# Shaping a minibinder against a DUF1492 domain-containing protein

The target, a DUF1492 domain-containing protein: METVKEENEKKKEYLKQYGKALRQEKRIEEELERLKLDRMLPGALAADGLPKSSNLSDLSDYAAEVDEQERKLVEQRKKRVRIRTEIRERIEQMEDETEKDILTYHYIDLMRWKEICARTGYCWQYVHKKHSDALKKFKYAIECDTQPVI

The starting 91-residue minibinder: GPSLQAVLRAMRRLLRYLIRKYPDSDVSDILSEILDDAEDLLERGDDTTDEDVEEVFEMVVQIMKDNGLFGPGIDNYEDLIAAADYADSLQ

A model of the two together, with the target as the first chain:
Amino acid sequence: METVKEENEKKKEYLKQYGKALRQEKRIEEELERLKLDRMLPGALAADGLPKSSNLSDLSDYAAEVDEQERKLVEQRKKRVRIRTEIRERIEQMEDETEKDILTYHYIDLMRWKEICARTGYCWQYVHKKHSDALKKFKYAIECDTQPVI
Amino acid sequence: GPSLQAVLRAMRRLLRYLIRKYPDSDVSDILSEILDDAEDLLERGDDTTDEDVEEVFEMVVQIMKDNGLFGPGIDNYEDLIAAADYADSLQ
């Protein structure tokens, strides 16, 4: 059997998935924006508005890369929504309201510990103590409940 | 001064030392949470801000003060790095 510390590390990794997914989504959005800015590079367009003939393969490569990043973004947004929903549902199954609030603030609302203290009026050590208690009670492996039933 | 990444790596080293030295305590549970915050900031790389690192640094300093850890205290990032280096020398 794993130690309590090892189990809590796995629980933290599970809970951090939303923040990680959101940051990855931002990176894809930034790459798309960079690609769009790059297509505005200085350079002559042909008189008919098309790229010069030497740039035709570059335009085709650009379109393919934009399409790939847009596809990645759609899939990443679906992943983010699914992860947030799943984590929120598991937090809501906990019994202690303070522990649920702290997990929601930190892992769903992505609040810093100082912000949580300001929001709740709790002191820093109490917030961390409740977070530790919450991790000990948190359950994330509910496979039979997560399967679709026809 | 030291880079934010160097500060975070020093915090990770110091926190790991303190957690090993004081296992099975409420203090080690809190130190483990701070360590997790520091490791998360390391993973973020260039997205990590000065404010992020300062929050974790303040938590390290406060928990060490409140529990009498590591003697005379840590007032700045250079002190933290020196404390981490000292902790390494004890292992």
């Amino acid at each position: 059997m794993e130690t309590v510390k090892e189990e809590n590390e796995k629980k933290k990794e599970y809970l951090k998935q939303y923040g990680k997914a959101l940051r990855q989504e931002k990176r894809i959005e930034e790459e798309l924006e960079r690609l769009k800015l790059d297509r505005m590079l200085p350079g002559a367009l042909a008189a008919d508005g098309l790229p010069k003939s030497s740039n035709l393969s570059d335009l085709s490569d650009y379109a393919a890369e934009v399409d790939e990043q847009e596809r990645k973004l759609v899939e990443q947004r679906k992943k983010r929504v699914r992860i947030r929903t799943e984590i929120r549902e598991r937090i809501e199954q906990m019994e202690d309201e303070t522990e649920k609030d702290i997990l929601t603030y930190h892992y769903i609302d992505l609040m810093r510990w100082k912000e949580i203290c300001a929001r709740t009026g709790y002191c820093w050590q109490y917030v961390h103590k409740k977070h530790s208690d919450a991790l000990k009670k948190f359950k994330y492996a509910i496979e039979c409940d997560t399967q679709p039933v026809i | 001064g030291p880079s934010l990444q160097a500060v975070l790596r020093a915090m990770r080293r110091l926190l790991r030392y303190l957690i090993r030295k004081y296992p099975d305590s409420d203090v080690s549970d809190i130190l483990s949470e701070i360590l997790d915050d520091a490791e998360d900031l390391l993973e973020r790389g260039d997205d990590t801000t000065d404010e992020d690192v300062e929050e974790v640094f303040e938590m390290v300093v406060q928990i060490m003060k409140d529990n009498g850890l590591f003697g005379p205290g840590i007032d700045n990032y250079e002190d933290l790095i020196a404390a981490a280096d000292y902790a390494d020398s004890l292992q």

The binder's second and third helices lie across an aromatic patch formed by target W113, W124 and H128. Around it, acidic binder residues pair with target K16, K20, R27, R112 and K114. The structures and effects on binding are a model's presumably reasonable guesses, and none is measured. Each trial mutates the working design, the best sequence so far, and is compared with it.

## Helix 3 and the charged rim

Trial 1 tries T49I/E58A, and predicted binding holds steady. The binder gives up E58's salt bridge to target K114 and T49's glancing contact with target R112. Binder D47 also loses target R27, while binder E51 gains a bridge to R112, perhaps compensating.

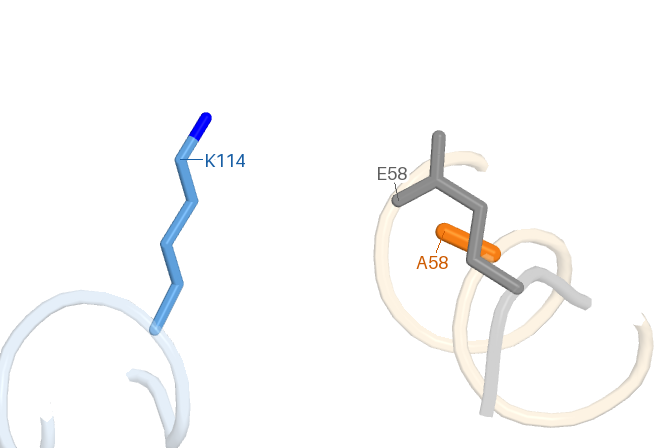
E58A is shown beside target K114, with the old side chain gray, the new one orange and target residues blue. Throughout, dashed lines are the polar contacts of just the one model drawn; the description keeps to bonds found in a majority of the models.

Given E43W/D47E in trial 2, the binder is expected to bind no differently. Salt bridges to target K20 and R27 disappear. The tryptophan rests against target R23, and the longer acid approaches the like charge of target E30. These rim contacts seem negotiable.

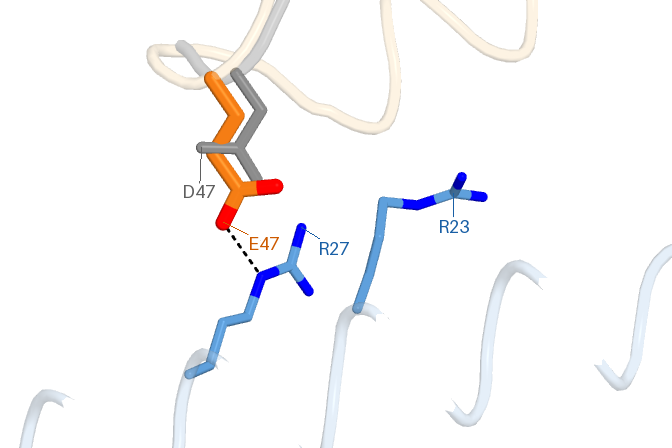
D47E is shown with target R23 and R27.

For I63L, in trial 3, predicted affinity is flat. Leucine lies against target W124 as isoleucine does, suggesting that either hydrophobic shape suits the ring. The starting sequence remains the working design.

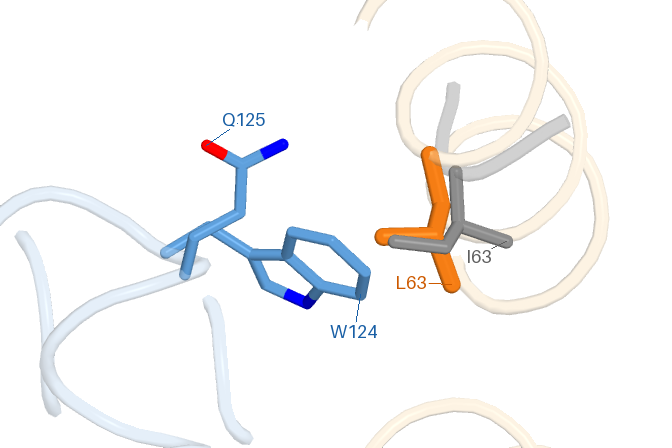
I63L is shown with target W124 and Q125.

Trial 4 tries R44L/Q62D, and modelled binding rises. On helix 2, leucine removes a positive charge from beside target R23. On helix 3, aspartate meets target W124, where glutamine had no lasting contact. Binder D37 also gains a hydrogen bond to target H128, and binder D40 a bridge to target K12. Relief of repulsion is plausible, but neither mutation can be credited alone. Both enter the working design.

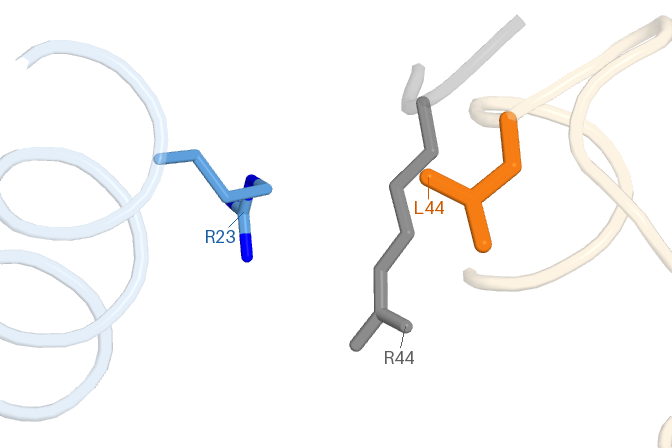
R44L is shown with target R23.

## The aromatic patch and neighboring lysines

With D37N, in trial 5, the binder is expected to bind worse. On helix 2, D37 hydrogen-bonds to target W113 and H128. Asparagine keeps only the W113 bond, and binder D40 loses its bridge to target K12. The two side chains are similar in size, so the charged carboxylate probably matters.

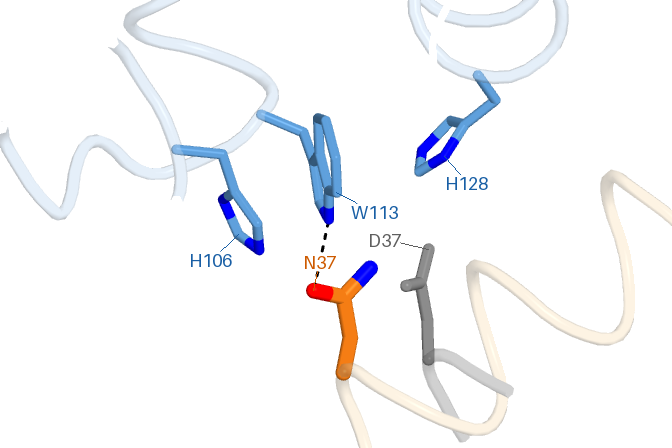
D37N is shown with target H106, W113 and H128.

For E33L, in trial 6, predicted affinity is down. Leucine preserves this helix 2 position's contacts with target H128 and S132 but cannot make glutamate's hydrogen bond to target H131. Binder I30 also slips off target Q125. This polar spot seems to prefer a polar partner, and E33 stays.

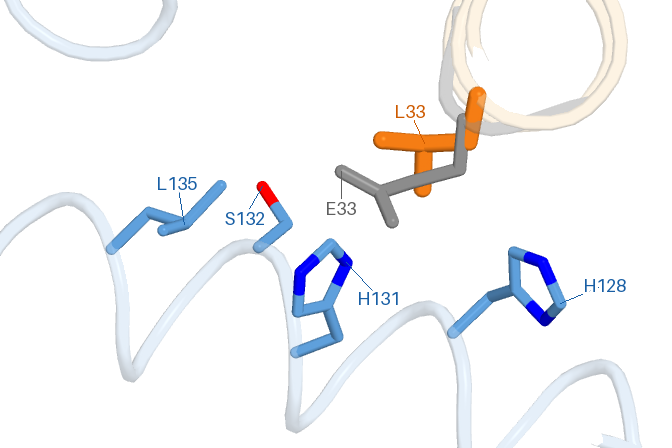
E33L is shown with target H128, H131, S132 and L135.

Trial 7 tries M59F/D62V on helix 3, and computed binding drops. Phenylalanine keeps methionine's contacts with target W113, W124 and H128 and adds K114, while valine touches W124 as aspartate does. The contacts do not explain the decline, and the pair is discarded.

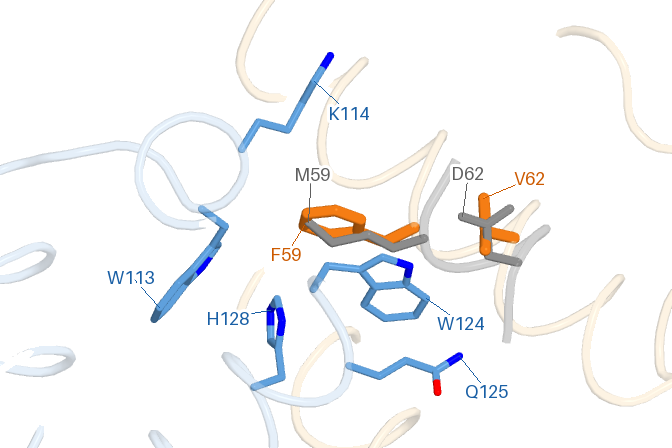
M59F/D62V is shown with target W113, K114, W124, Q125 and H128.

Given D40P in trial 8, the binder is predicted to bind far worse. Binder D40 bridges target K12 and K16, whereas the variant cannot be placed reliably on the target. Proline removes the charge and lacks the backbone hydrogen that a helix needs, so it may also distort helix 2.

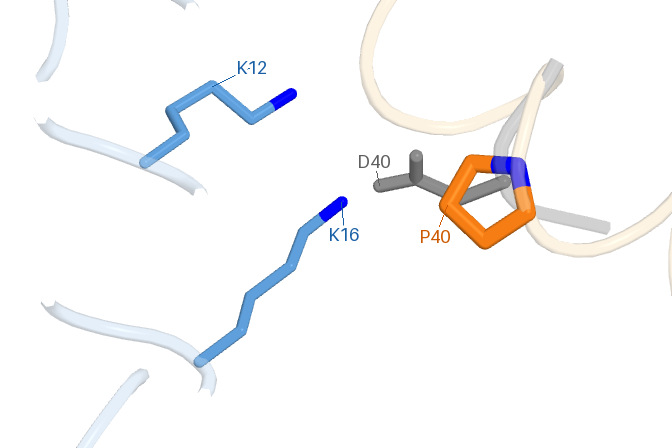
D40P is shown near target K12 and K16, with the variant laid onto the earlier design's pose.

For E33R/M59I, in trial 9, predicted affinity is sharply down. No dependable bound arrangement emerges, so the new contacts are unknown. Arginine reverses the charge beside target H128 and H131, and isoleucine replaces a flexible chain on the aromatic patch with a branched one. Either or both could be responsible, and neither is kept.

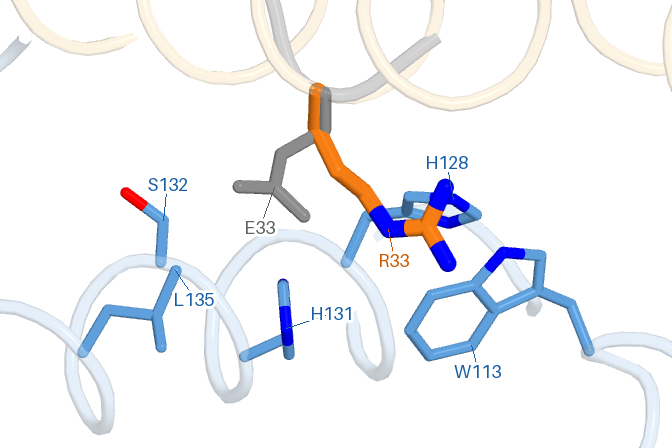
E33R is shown near target H128, H131 and S132, with the variant laid onto the earlier design's pose.

Trial 10 tries D36Y/D37N, and binding falls in the model. Tyrosine removes an acid near target E9 and leans on target K12, while asparagine again loses the bond to target H128. D37N is unfavorable alone, and the tyrosine does not rescue it.

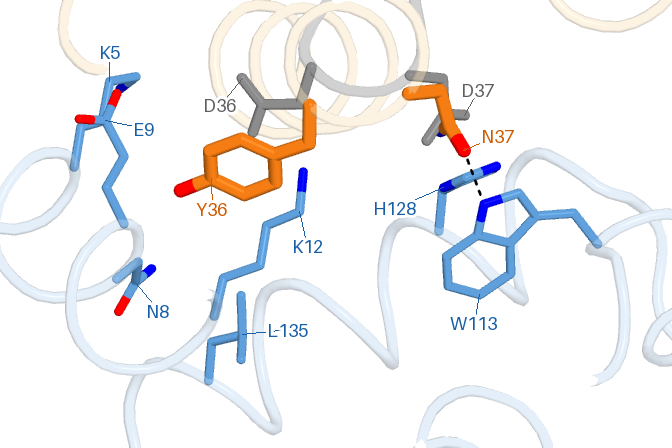
D36Y/D37N is shown with target residues including E9, K12, W113 and H128.

With M59E/D62K, in trial 11, the binder is expected to bind worse. Both new side chains touch target W124, but position 59 loses target W113 and H128. Binder D37 loses its H128 bond, and binder D40 its bridge to target K12. A charge at 59 probably suits the rings poorly, though the lysine may share the blame.

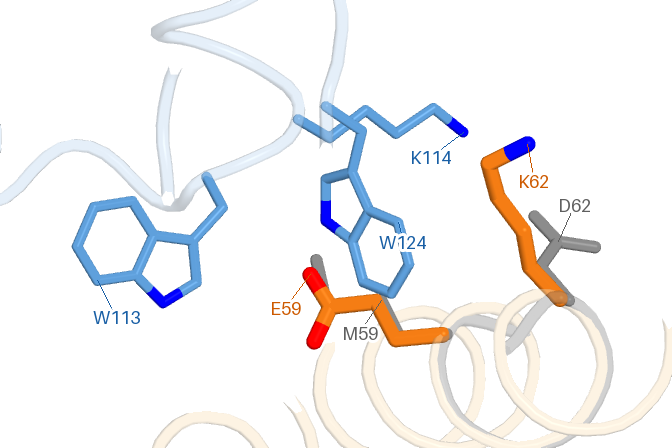
M59E/D62K is shown with target W113, K114 and W124, with the old binder laid onto the new pose.

For D37E/E58R, in trial 12, predicted affinity is down. The longer acid holds target W113 but loses H128, and arginine forfeits the bridge to target K114. Length may matter alongside charge at 37, although the charge reversal at 58 clouds that reading. The working design is still that of trial 4.

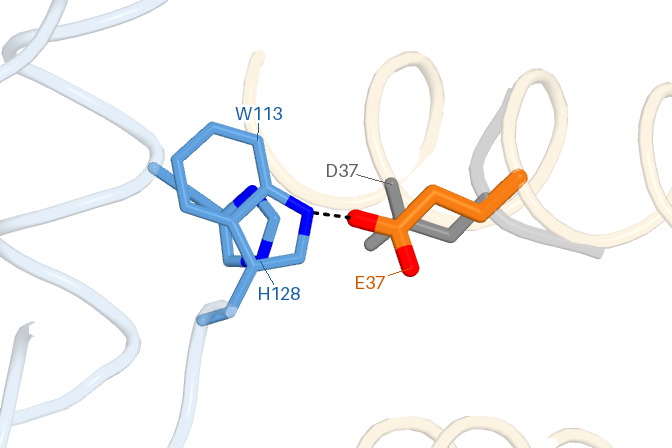
D37E is shown with target W113 and H128.

Trial 13 tries M59F alone, and modelled binding rises. The ring retains target W113, W124 and H128 and also reaches K114, plausibly covering the patch more fully than methionine. F59 joins the working design. Trial 7 differs from this one only by D62V, which implicates the valine in that loss, at least alongside F59.

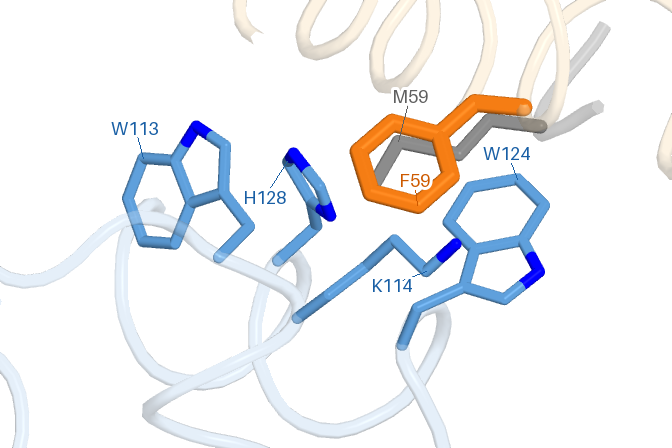
M59F is shown with target W113, K114, W124 and H128.

## Along helix 2

Given S32E in trial 14, the binder is predicted to bind better. Serine has no consistent partner, whereas the longer, charged glutamate forms a salt bridge with target K5. This appears to extend the interface without sacrificing another contact, and E32 is carried forward.

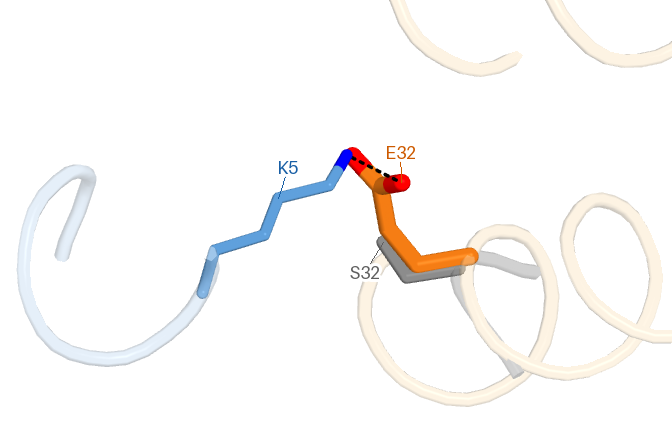
S32E is shown with target K5.

For I30L/D37N, in trial 15, predicted affinity is down. Leucine keeps isoleucine's contacts with target W124 and Q125, and this time asparagine retains the bonds to both target W113 and H128. The contacts therefore do not explain the drop. The missing charge at 37 is a candidate, but the leucine's effect is not isolated.

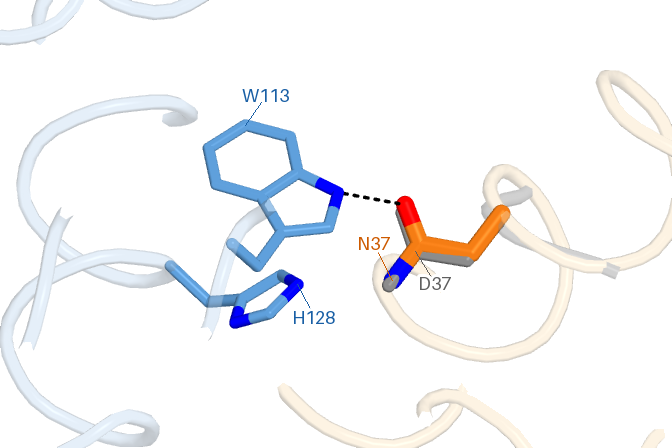
D37N is shown with target W113 and H128.

Trial 16 tries E33Q, and computed binding holds steady. Glutamine stays against target H128 but loses S132 and the bond to H131, while binder E51 settles against target R112. Read with E33L, this suggests that polarity matters more here than the charge or that particular bond. The working design keeps E33.

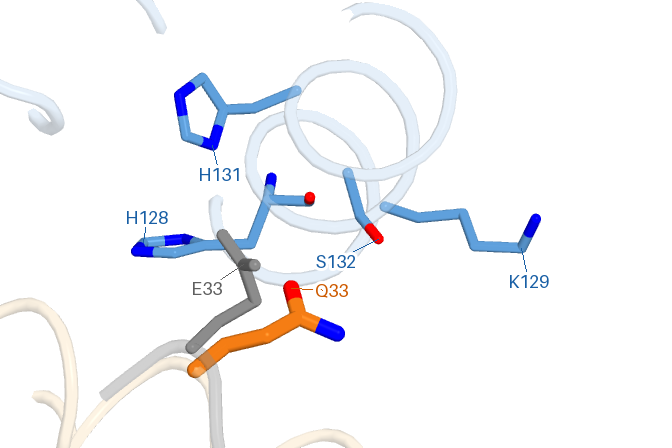
E33Q is shown with target H128, K129, H131 and S132.

## The whole interface

The best design comes from trial 14 and carries S32E/R44L/M59F/Q62D. It is predicted to bind far better than the start, and its interface is modelled with confidence.

Its sequence: GPSLQAVLRAMRRLLRYLIRKYPDSDVSDILEEILDDAEDLLELGDDTTDEDVEEVFEFVVDIMKDNGLFGPGIDNYEDLIAAADYADSLQ

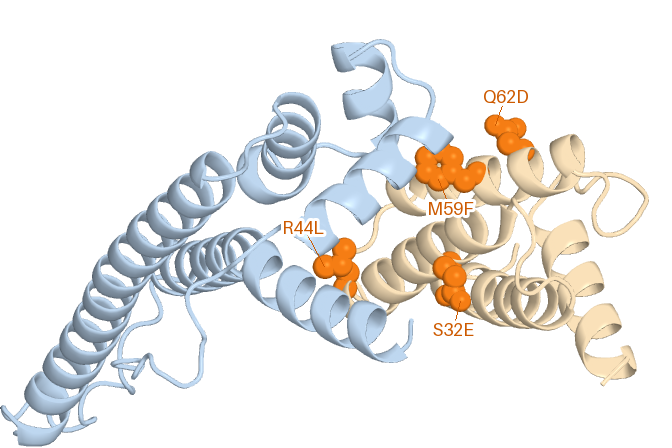
The final complex shows the target in pale blue, the binder in pale orange and the S32E/R44L/M59F/Q62D side chains as orange spheres.

The predictions favor a hydrophobic center surrounded by acids. Phenylalanine is the best residue tried at binder position 59, spanning target W113, K114, W124 and H128, while binder I30, I34 and I63 also cover W124. Beside this center, the binder does best with aspartate at 37 and 62 and with glutamate or glutamine at 33.

Farther out, binder E32 pairs with target K5, and binder D40 with target K12 and K16. Binder E51 and D52 meet target R112, and binder E55 hydrogen-bonds to the backbone of target W113 and K114. Leucine at 44, facing target R23, is favored in combination with D62.

The predictions argue against proline at binder position 40, asparagine at 37, leucine at 33 and valine at 62. On the weaker evidence of paired mutations, they also discourage a longer acid at 37, a charged or branched residue at 59, and positive charges at 33, 58 and 62.